Side-chain substitutions in a minibinder for an EthD family reductase

The target is an EthD family reductase from a Dehalococcoidia bacterium, or possibly one domain of it.

Target sequence: MLTDMKCLFVVMMDIDEDKEADFNRVYDEEHIPILLQVPGVIDAARFKTSTEGAPKYVAIYEVENADVPESDAFREASDIGEWAPKIRPFTKNRSRIIYERI

Starting minibinder sequence: DDLEEIERILESGAFSEEMRRFAAFAYRIAKRYEKAKSPSPRSLRRLYSLARLMYRRFGNDELYEAFIRFYESLRARQ

Co-folded model of the target and the binder:
């Protein structure tokens, strides 16, 4: 439930057009499932936009608190699999923002 | 026990650096679930998915079977 969420970790980015299919496949089939194993990561979902001037893709993680995205476990998990060697170098306009519930 | 078997396979296996990192991560997750008294159905599905993902990526039968036995032992405790 949105009303129960305490903290969001919001990651936005663009991807080279010729890498977009692999980006979506790796993100959805490998990267997010691995990150969901990290202590304090509660849930995750990805969205895309057609709005000009914004990064096309966003991943939103529900996390227990603001320390989770900065944890060693989160950093380690983010490097497991194909993401780090095959996808990350082609990502552009990345932002990583933590939002806490008011 | 099932966690000791996973650990034995990790220590004795001739794994690539990539596979060893992935499997070590999965082993640490398994240890966390072993300590939990009652893993949620969501946690069990996520553990199963992790084992499937690792197998799809690396194809190691012995390691996969050990993780599945561990998963099944956790499920049976429910």
């Amino acid at each position: 439930m949105l009303t129960d969420m305490k903290c969001l970790f919001v990651v936005m980015m663009d991807i080279d057009e010729d890498k977009e299919a692999d980006f979506n496949r790796v993100y959805d089939e490998e990267h997010i499932p691995i990150l969901l194993q990290v202590p304090g990561v509660i849930d995750a979902a990805r969205f895309k936009t057609s709005t000009e001037g914004a990064p096309k893709y966003v991943a939103i993680y529900e996390v227990e608190n603001a320390d989770v995205p900065e944890s060693d476990a989160f950093r380690e998990a983010s490097d497991i699999g194909e993401w780090a060697p095959k996808i990350r170098p082609f990502t552009k306009n990345r932002s990583r923002i933590i939002y806490e519930r008011i | 026990d099932d966690l000791e078997e996973i650990e034995r396979i990790l220590e004795s296996g001739a794994f690539s650096e990539e596979m060893r990192r992935f499997a070590a991560f999965a082993y640490r997750i398994a240890k966390r679930y072993e300590k939990a008294k009652s893993p949620s159905p969501r946690s069990l599905r996520r553990l199963y998915s992790l084992a499937r993902l690792m197998y799809r990526r690396f194809g190691n039968d012995e390691l996969y079977e050990a993780f599945i036995r561990f998963y099944e032992s956790l499920r049976a405790r429910q």

All structures and effects on binding described here come from computed models of the complex, and none has been measured.

The first design changes arginine 57 to lysine, in the binder's third helix, and its predicted affinity is higher than that of the starting sequence. Arg57 rests against the target's Gly81 and Glu82, whereas Lys57 forms salt bridges with the target's Glu30 and Glu82. Both side chains are positive, so the gain probably reflects where the shorter lysine places its charge. The binder's Leu53 loses its contact with the target's Ile34, but the design still becomes the running best.

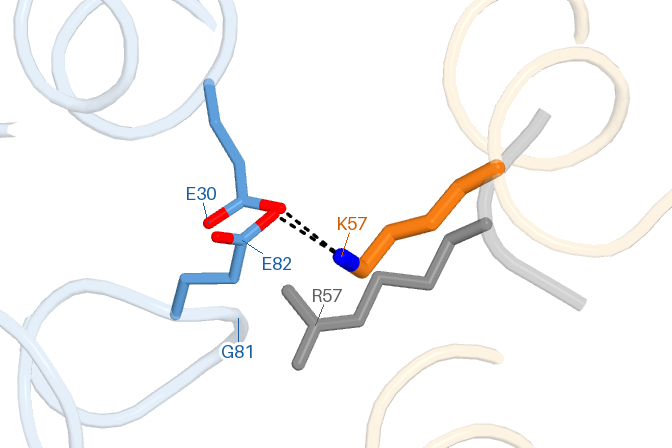
Arginine 57 to lysine beside the target's Glu30, Gly81 and Glu82, with the old side chain gray, the new one orange and target residues blue. Each close-up shows one of several predicted models, with close polar atoms joined by dashes; the text goes by what most predictions agree on, which may be fewer bonds.

Changing leucine 47 to phenylalanine, in the same helix, comes out ahead in the prediction. Either side chain only grazes the target's Gln37, so the contacts do not explain the gain. The larger ring may help the binder's helices settle against one another. Phe47 joins Lys57 in the running best.

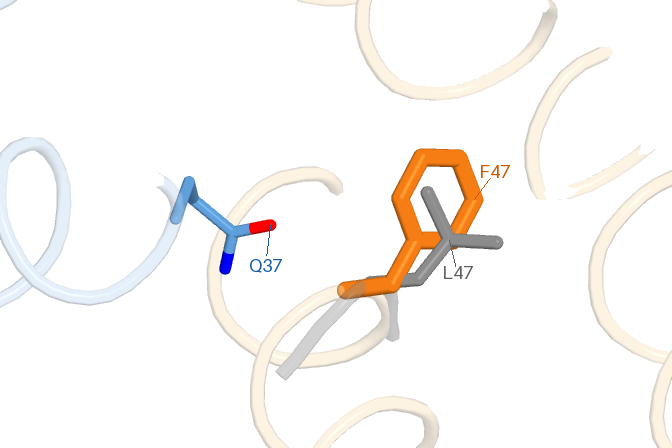
Leucine 47 to phenylalanine, near the target's Gln37.

Substituting arginine 46 to histidine, also in the third helix, is expected to reduce affinity sharply. Arg46 lies against the target's Leu36, hydrogen bonds through its own backbone to Gln37, donates a hydrogen bond to the backbone of Ile42 and forms a salt bridge with Asp43. Histidine keeps the Leu36 and Gln37 contacts but loses the others. Being shorter and mostly uncharged, it seems unable to engage the target strand that carries Ile42 and Asp43, and Arg46 stays.

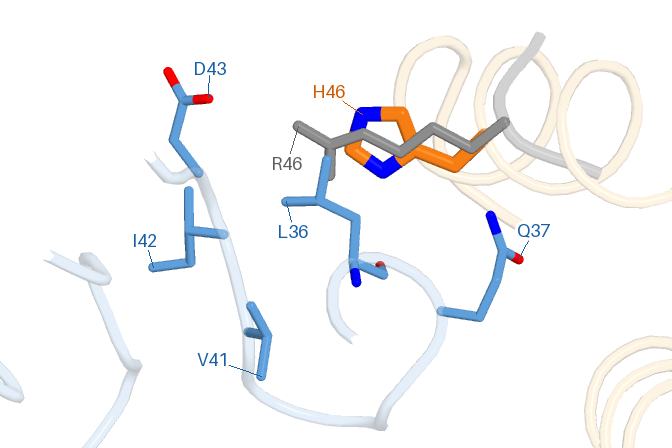
Arginine 46 to histidine, with the target's Leu36, Gln37, Ile42 and Asp43.

With aspartate 2 to alanine, at the start of the binder's first helix, predicted affinity is essentially unchanged. Neither residue makes a lasting contact with the target, which is consistent with the charge here mattering little. The substitution is not kept.

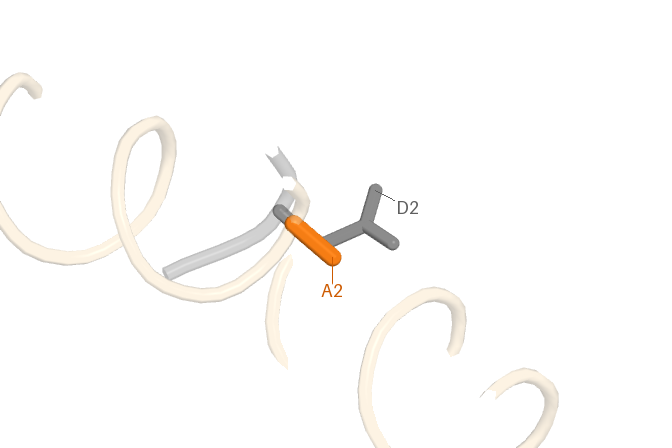
Aspartate 2 to alanine, with no target residue near enough to be drawn.

Arginine 21 to glutamate, in the second helix, comes out level with the running best in the prediction. Arg21 brushes the target's Asp79 and Ile80, while Glu21 settles against Ile80. That a charge reversal makes so little difference suggests that the interface does not depend on the charge at this position. The running best remains as it is.

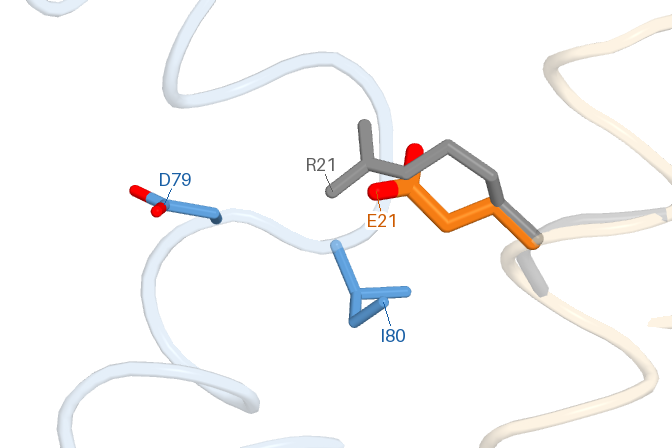
Arginine 21 to glutamate, near the target's Asp79 and Ile80.

Predicted affinity also holds steady for phenylalanine 22 to tyrosine, one position along. Phe22 lies against the target's Ile34 and Ile80. Tyrosine preserves this nonpolar contact, extends it to Glu30 and Gly81, and hydrogen bonds to Glu30. The new bond may only repay the cost of taking the polar groups out of water, a reminder that extra contacts need not improve a design. Phe22 is retained.

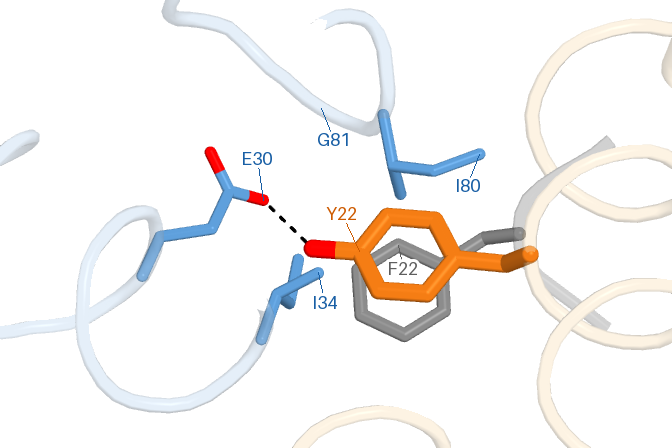
Phenylalanine 22 to tyrosine, among the target's Glu30, Ile34, Ile80 and Gly81.

The next design combines glutamate 18 to lysine in the second helix with phenylalanine 47 to tyrosine and lysine 57 to alanine in the third, and its predicted affinity is much lower. Lys18 gains a salt bridge with the target's Glu82, which Glu18 only skims, and Tyr47 stays at the margin of Gln37. Ala57, however, gives up the salt bridges to Glu30 and Glu82 and makes no lasting target contact. That loss is a plausible cause, although the three substitutions cannot be separated. None is carried forward.

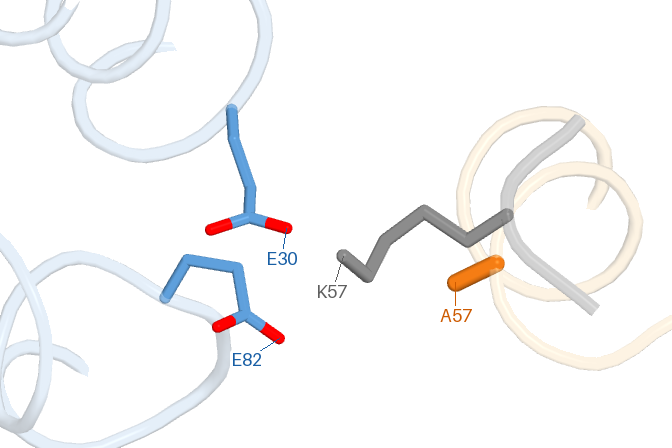
Lysine 57 to alanine, with the target's Glu30 and Glu82.

Phenylalanine 22 to histidine, arginine 32 to lysine and phenylalanine 47 to histidine, made together, come out far behind in the prediction. The variant cannot be placed reliably on the target, so its contacts are unknown. In the running best, Phe22 covers the target's Ile34 and Ile80, while Arg32, further along the second helix, hydrogen bonds to the backbone of the target's Gln37 and leans on its Pro39. Making two rings more polar and shortening the arginine could each do harm, and all three substitutions are dropped.

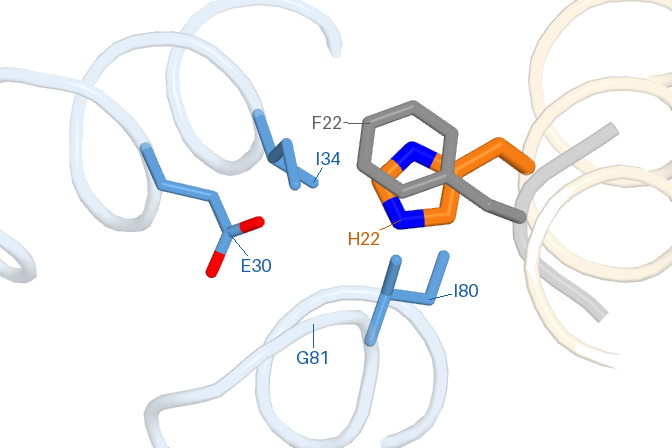
Phenylalanine 22 to histidine, with the target's Glu30, Ile34, Ile80 and Gly81.

For arginine 46 to lysine, predicted affinity is lower. Lysine retains the contacts with the target's Leu36, Gln37 and Ile42 and adds a hydrogen bond to the backbone of Val41, but the salt bridge with Asp43 disappears. The penalty is milder than with histidine, perhaps because a long, positive side chain still reaches the target backbone. Arginine, whose broad guanidinium group can engage backbone and carboxylate at once, remains in place.

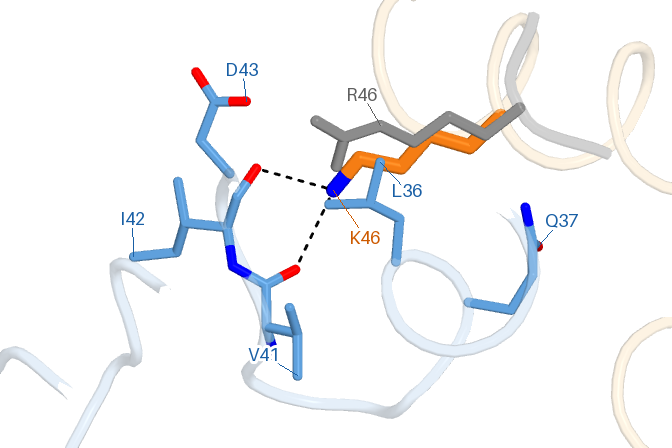
Arginine 46 to lysine, with the target's Leu36, Gln37, Val41, Ile42 and Asp43.

Phenylalanine 22 to glutamine is expected to reduce affinity greatly. The model yields no dependable arrangement of the complex, but a flexible, polar amide is probably a poor replacement for the ring that covers the target's Ile34 and Ile80. Given that tyrosine is tolerated, the position appears to want a large, mostly nonpolar ring. Phe22 stays.

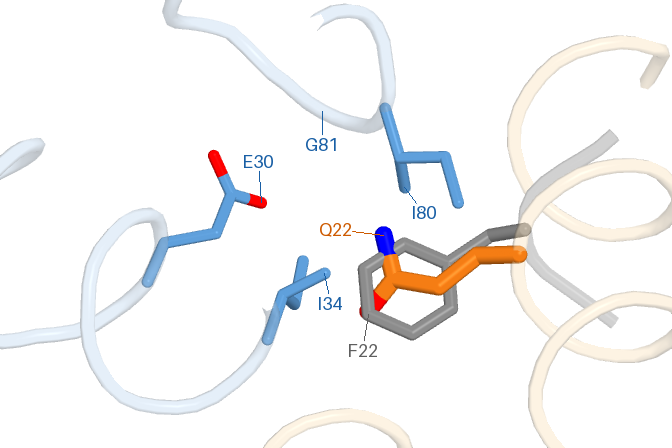
Phenylalanine 22 to glutamine, with the target's Glu30, Ile34, Ile80 and Gly81.

A design with phenylalanine 25 to leucine falls far behind in the prediction. Phe25 sits one helical turn from Phe22 and fits against the target's Ile34, Ala77 and Ile80, while the leucine variant finds no trustworthy placement. Leucine is also hydrophobic, so the size and flat shape of the ring seem to matter as well. The substitution is discarded.

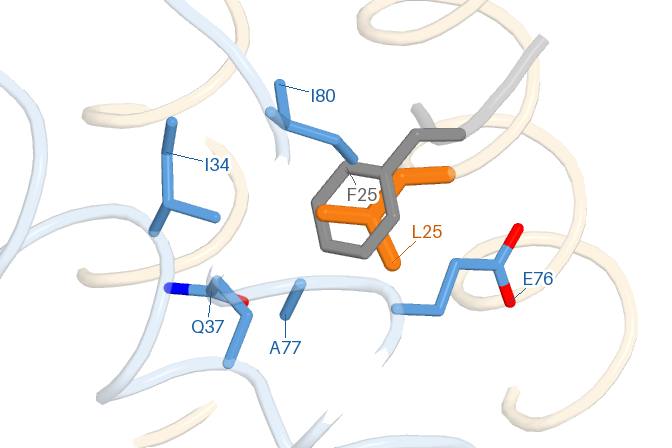
Phenylalanine 25 to leucine, with the target's Ile34, Ala77 and Ile80.

Predicted affinity is likewise much lower for phenylalanine 25 to valine. The position of this variant on the target is again uncertain. Valine is smaller still and less suited to a helix, and it would probably leave much of the surface formed by the target's Ile34, Ala77 and Ile80 uncovered. The running best keeps Phe25.

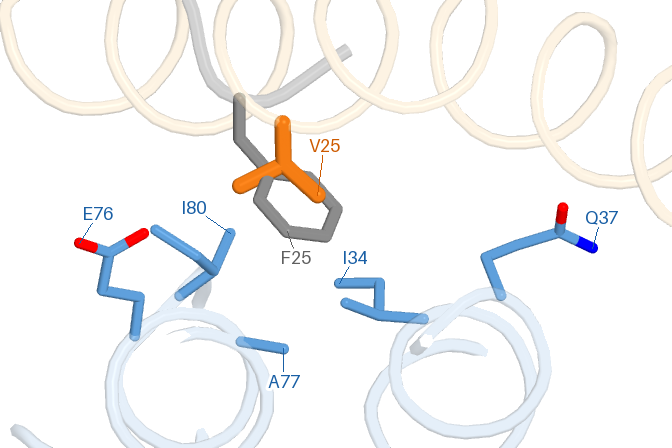
Phenylalanine 25 to valine, with the target's Ile34, Ala77 and Ile80.

Three substitutions made at once, arginine 21 to phenylalanine, phenylalanine 25 to tyrosine and leucine 50 to arginine, are expected to reduce affinity severely. No reliable complex emerges. Tyr25 would bring a hydroxyl to a largely nonpolar site, and Arg50 would put a bulky charge where the third helix's Leu50 meets the target's Gln37. Phe21 would add a ring at the edge of the interface. Which of these matters is unresolved, and none is kept.

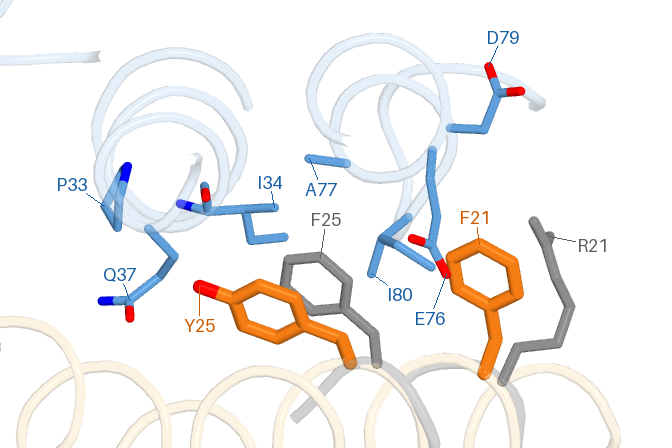
Phenylalanine 25 to tyrosine and arginine 21 to phenylalanine, overlaid on the earlier design's pose, near the target's Ile34, Ala77, Asp79 and Ile80.

Changing phenylalanine 47 to threonine gives a much lower predicted affinity. The variant has no well-defined placement, which the faint contact between Phe47 and the target's Gln37 does not explain. Since phenylalanine improves on leucine and the small, polar threonine does badly, hydrophobic bulk here may support the binder's own fold. Phe47 remains.

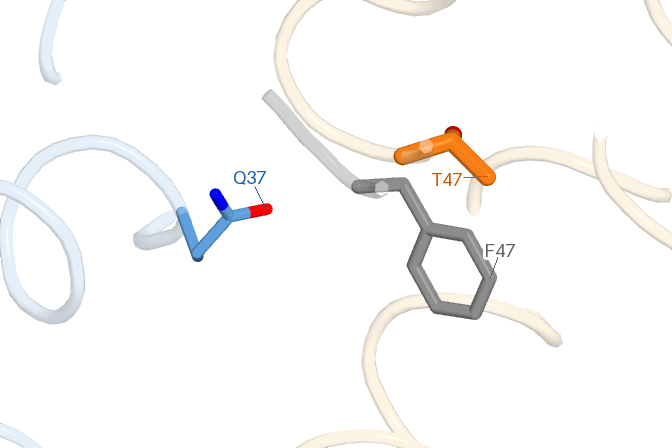
Phenylalanine 47 to threonine, near the target's Gln37.

Phenylalanine 25 to arginine comes out a long way behind in the prediction. As with leucine and valine, the model cannot settle on a bound arrangement. Arginine is large enough, but its charge and flexibility probably suit the target's Ile34, Ala77 and Ile80 poorly, even with the acidic Glu76 and Asp79 nearby. It is not adopted.

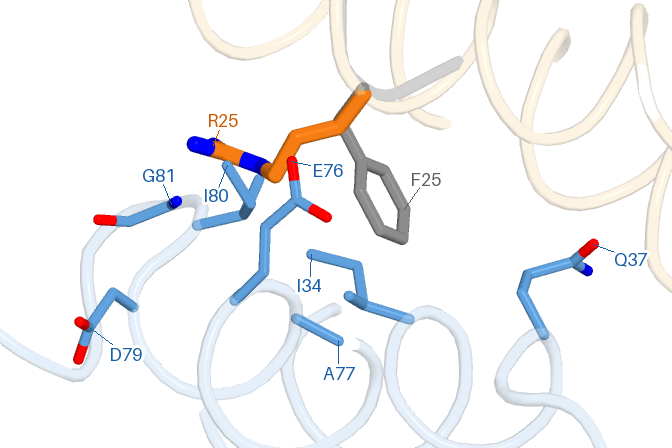
Arginine in place of phenylalanine 25, overlaid on the earlier design's pose, with the target's Ile34, Glu76, Ala77, Asp79 and Ile80.

Leucine 50 to valine leaves predicted affinity about where it was. Valine maintains the contact with the target's Gln37, and the binder's Tyr33 gains a hydrogen bond to that same residue. A smaller aliphatic side chain appears sufficient here, but it offers no clear advantage and Leu50 is kept.

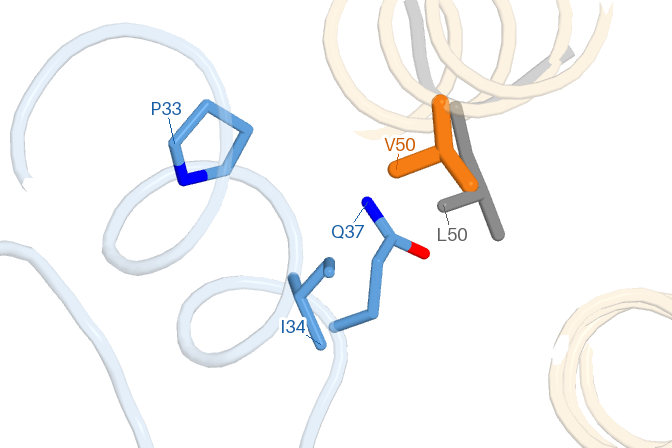
Leucine 50 to valine, with the target's Pro33, Ile34 and Gln37.

With arginine 46 to serine, predicted affinity drops steeply. Of this position's contacts, only the hydrogen bond from its backbone to the target's Gln37 survives, and those with Leu36, Ile42 and Asp43 are lost. The binder's Tyr33 again picks up a hydrogen bond to Gln37, evidently without making up the difference. Together with histidine and lysine, serine points to a need for both reach and charge, and Arg46 stays.

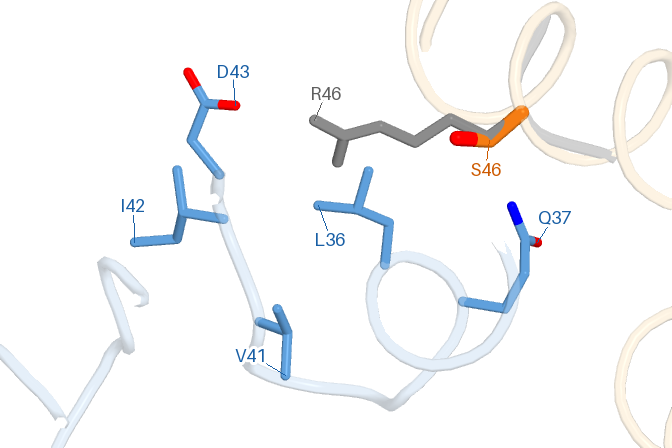
Arginine 46 to serine, with the target's Leu36, Gln37, Ile42 and Asp43.

Combining aspartate 1 to serine, arginine 21 to glutamate and isoleucine 29 to valine is expected to enhance affinity. The binder's first residue makes no lasting target contact in either form, Glu21 lightly touches the target's Ile80, and Val29, in the second helix, rests on Gln37 as isoleucine does. These contacts offer no clear reason for the gain. Glu21 makes no difference when tried alone, so the benefit may come from the other substitutions or from the combination. All three enter the running best.

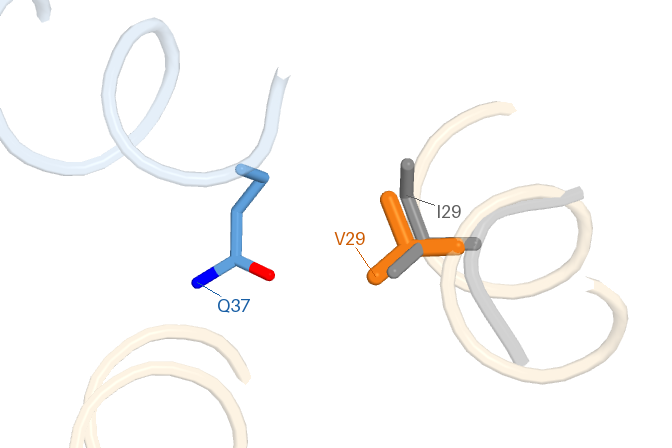
Isoleucine 29 to valine, beside the target's Gln37.

Proline 39 to valine, in the loop between the binder's second and third helices, comes out ahead in the prediction. Neither residue is in steady contact with the target, and the binder's Arg28 even loses its salt bridge with the target's Glu76, so the contacts leave the result unexplained. Removing the rigid proline may let the loop position the helices differently. Val39 is carried forward.

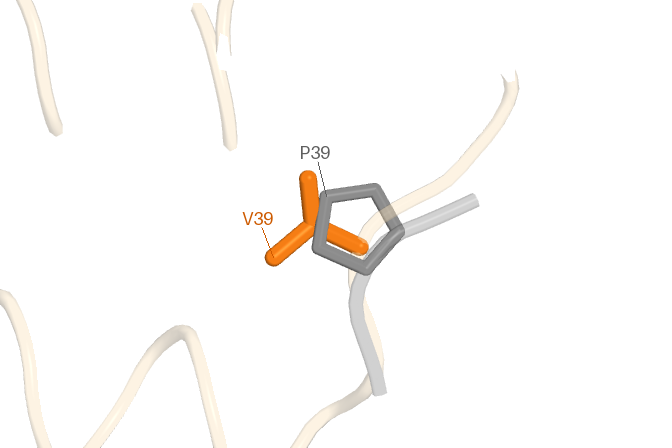
Proline 39 to valine in the binder, with no target residue close enough to be drawn.

This last design is the best overall. It carries Ser1, Glu21, Val29, Val39, Phe47 and Lys57, its predicted affinity is much higher than that of the starting minibinder, and its interface is modelled with confidence.

Final minibinder sequence: SDLEEIERILESGAFSEEMREFAAFAYRVAKRYEKAKSVSPRSLRRFYSLARLMYRKFGNDELYEAFIRFYESLRARQ

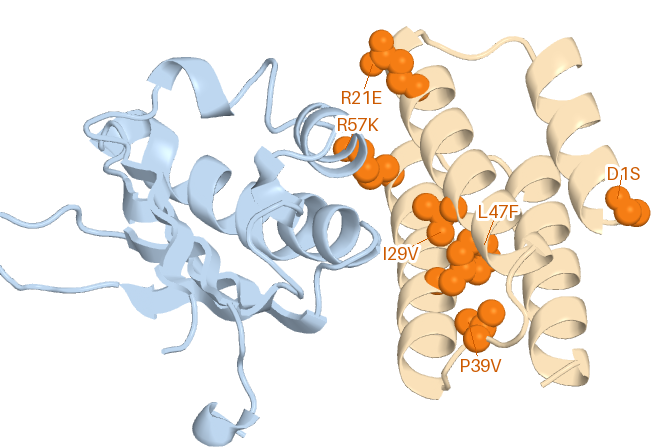
The whole final complex, with the target pale blue, the binder pale orange and side chains that differ from the start as orange spheres.

For this target, the predictions favor aromatic rings over the nonpolar surface of its Ile34, Ala77 and Ile80: phenylalanine at binder position 25, and phenylalanine or tyrosine at 22. They favor a positive charge on either side of that surface, with arginine at 46 reaching the target's Asp43 and Ile42 backbone, and lysine at 57 pairing with its Glu30 and Glu82. Around the target's Gln37, modest aliphatic side chains suffice at 29 and 50, and Arg32 supplies a hydrogen bond, although it is never varied alone. Phenylalanine at 47 and valine at 39 are preferred despite little or no target contact. The predictions argue against smaller or charged side chains at 25, a polar amide at 22, a small polar residue at 47 and shortening Arg46. The binder's Glu18 remains near the like charges of the target's Glu30 and Glu82, and whether removing that repulsion alone would help is untested.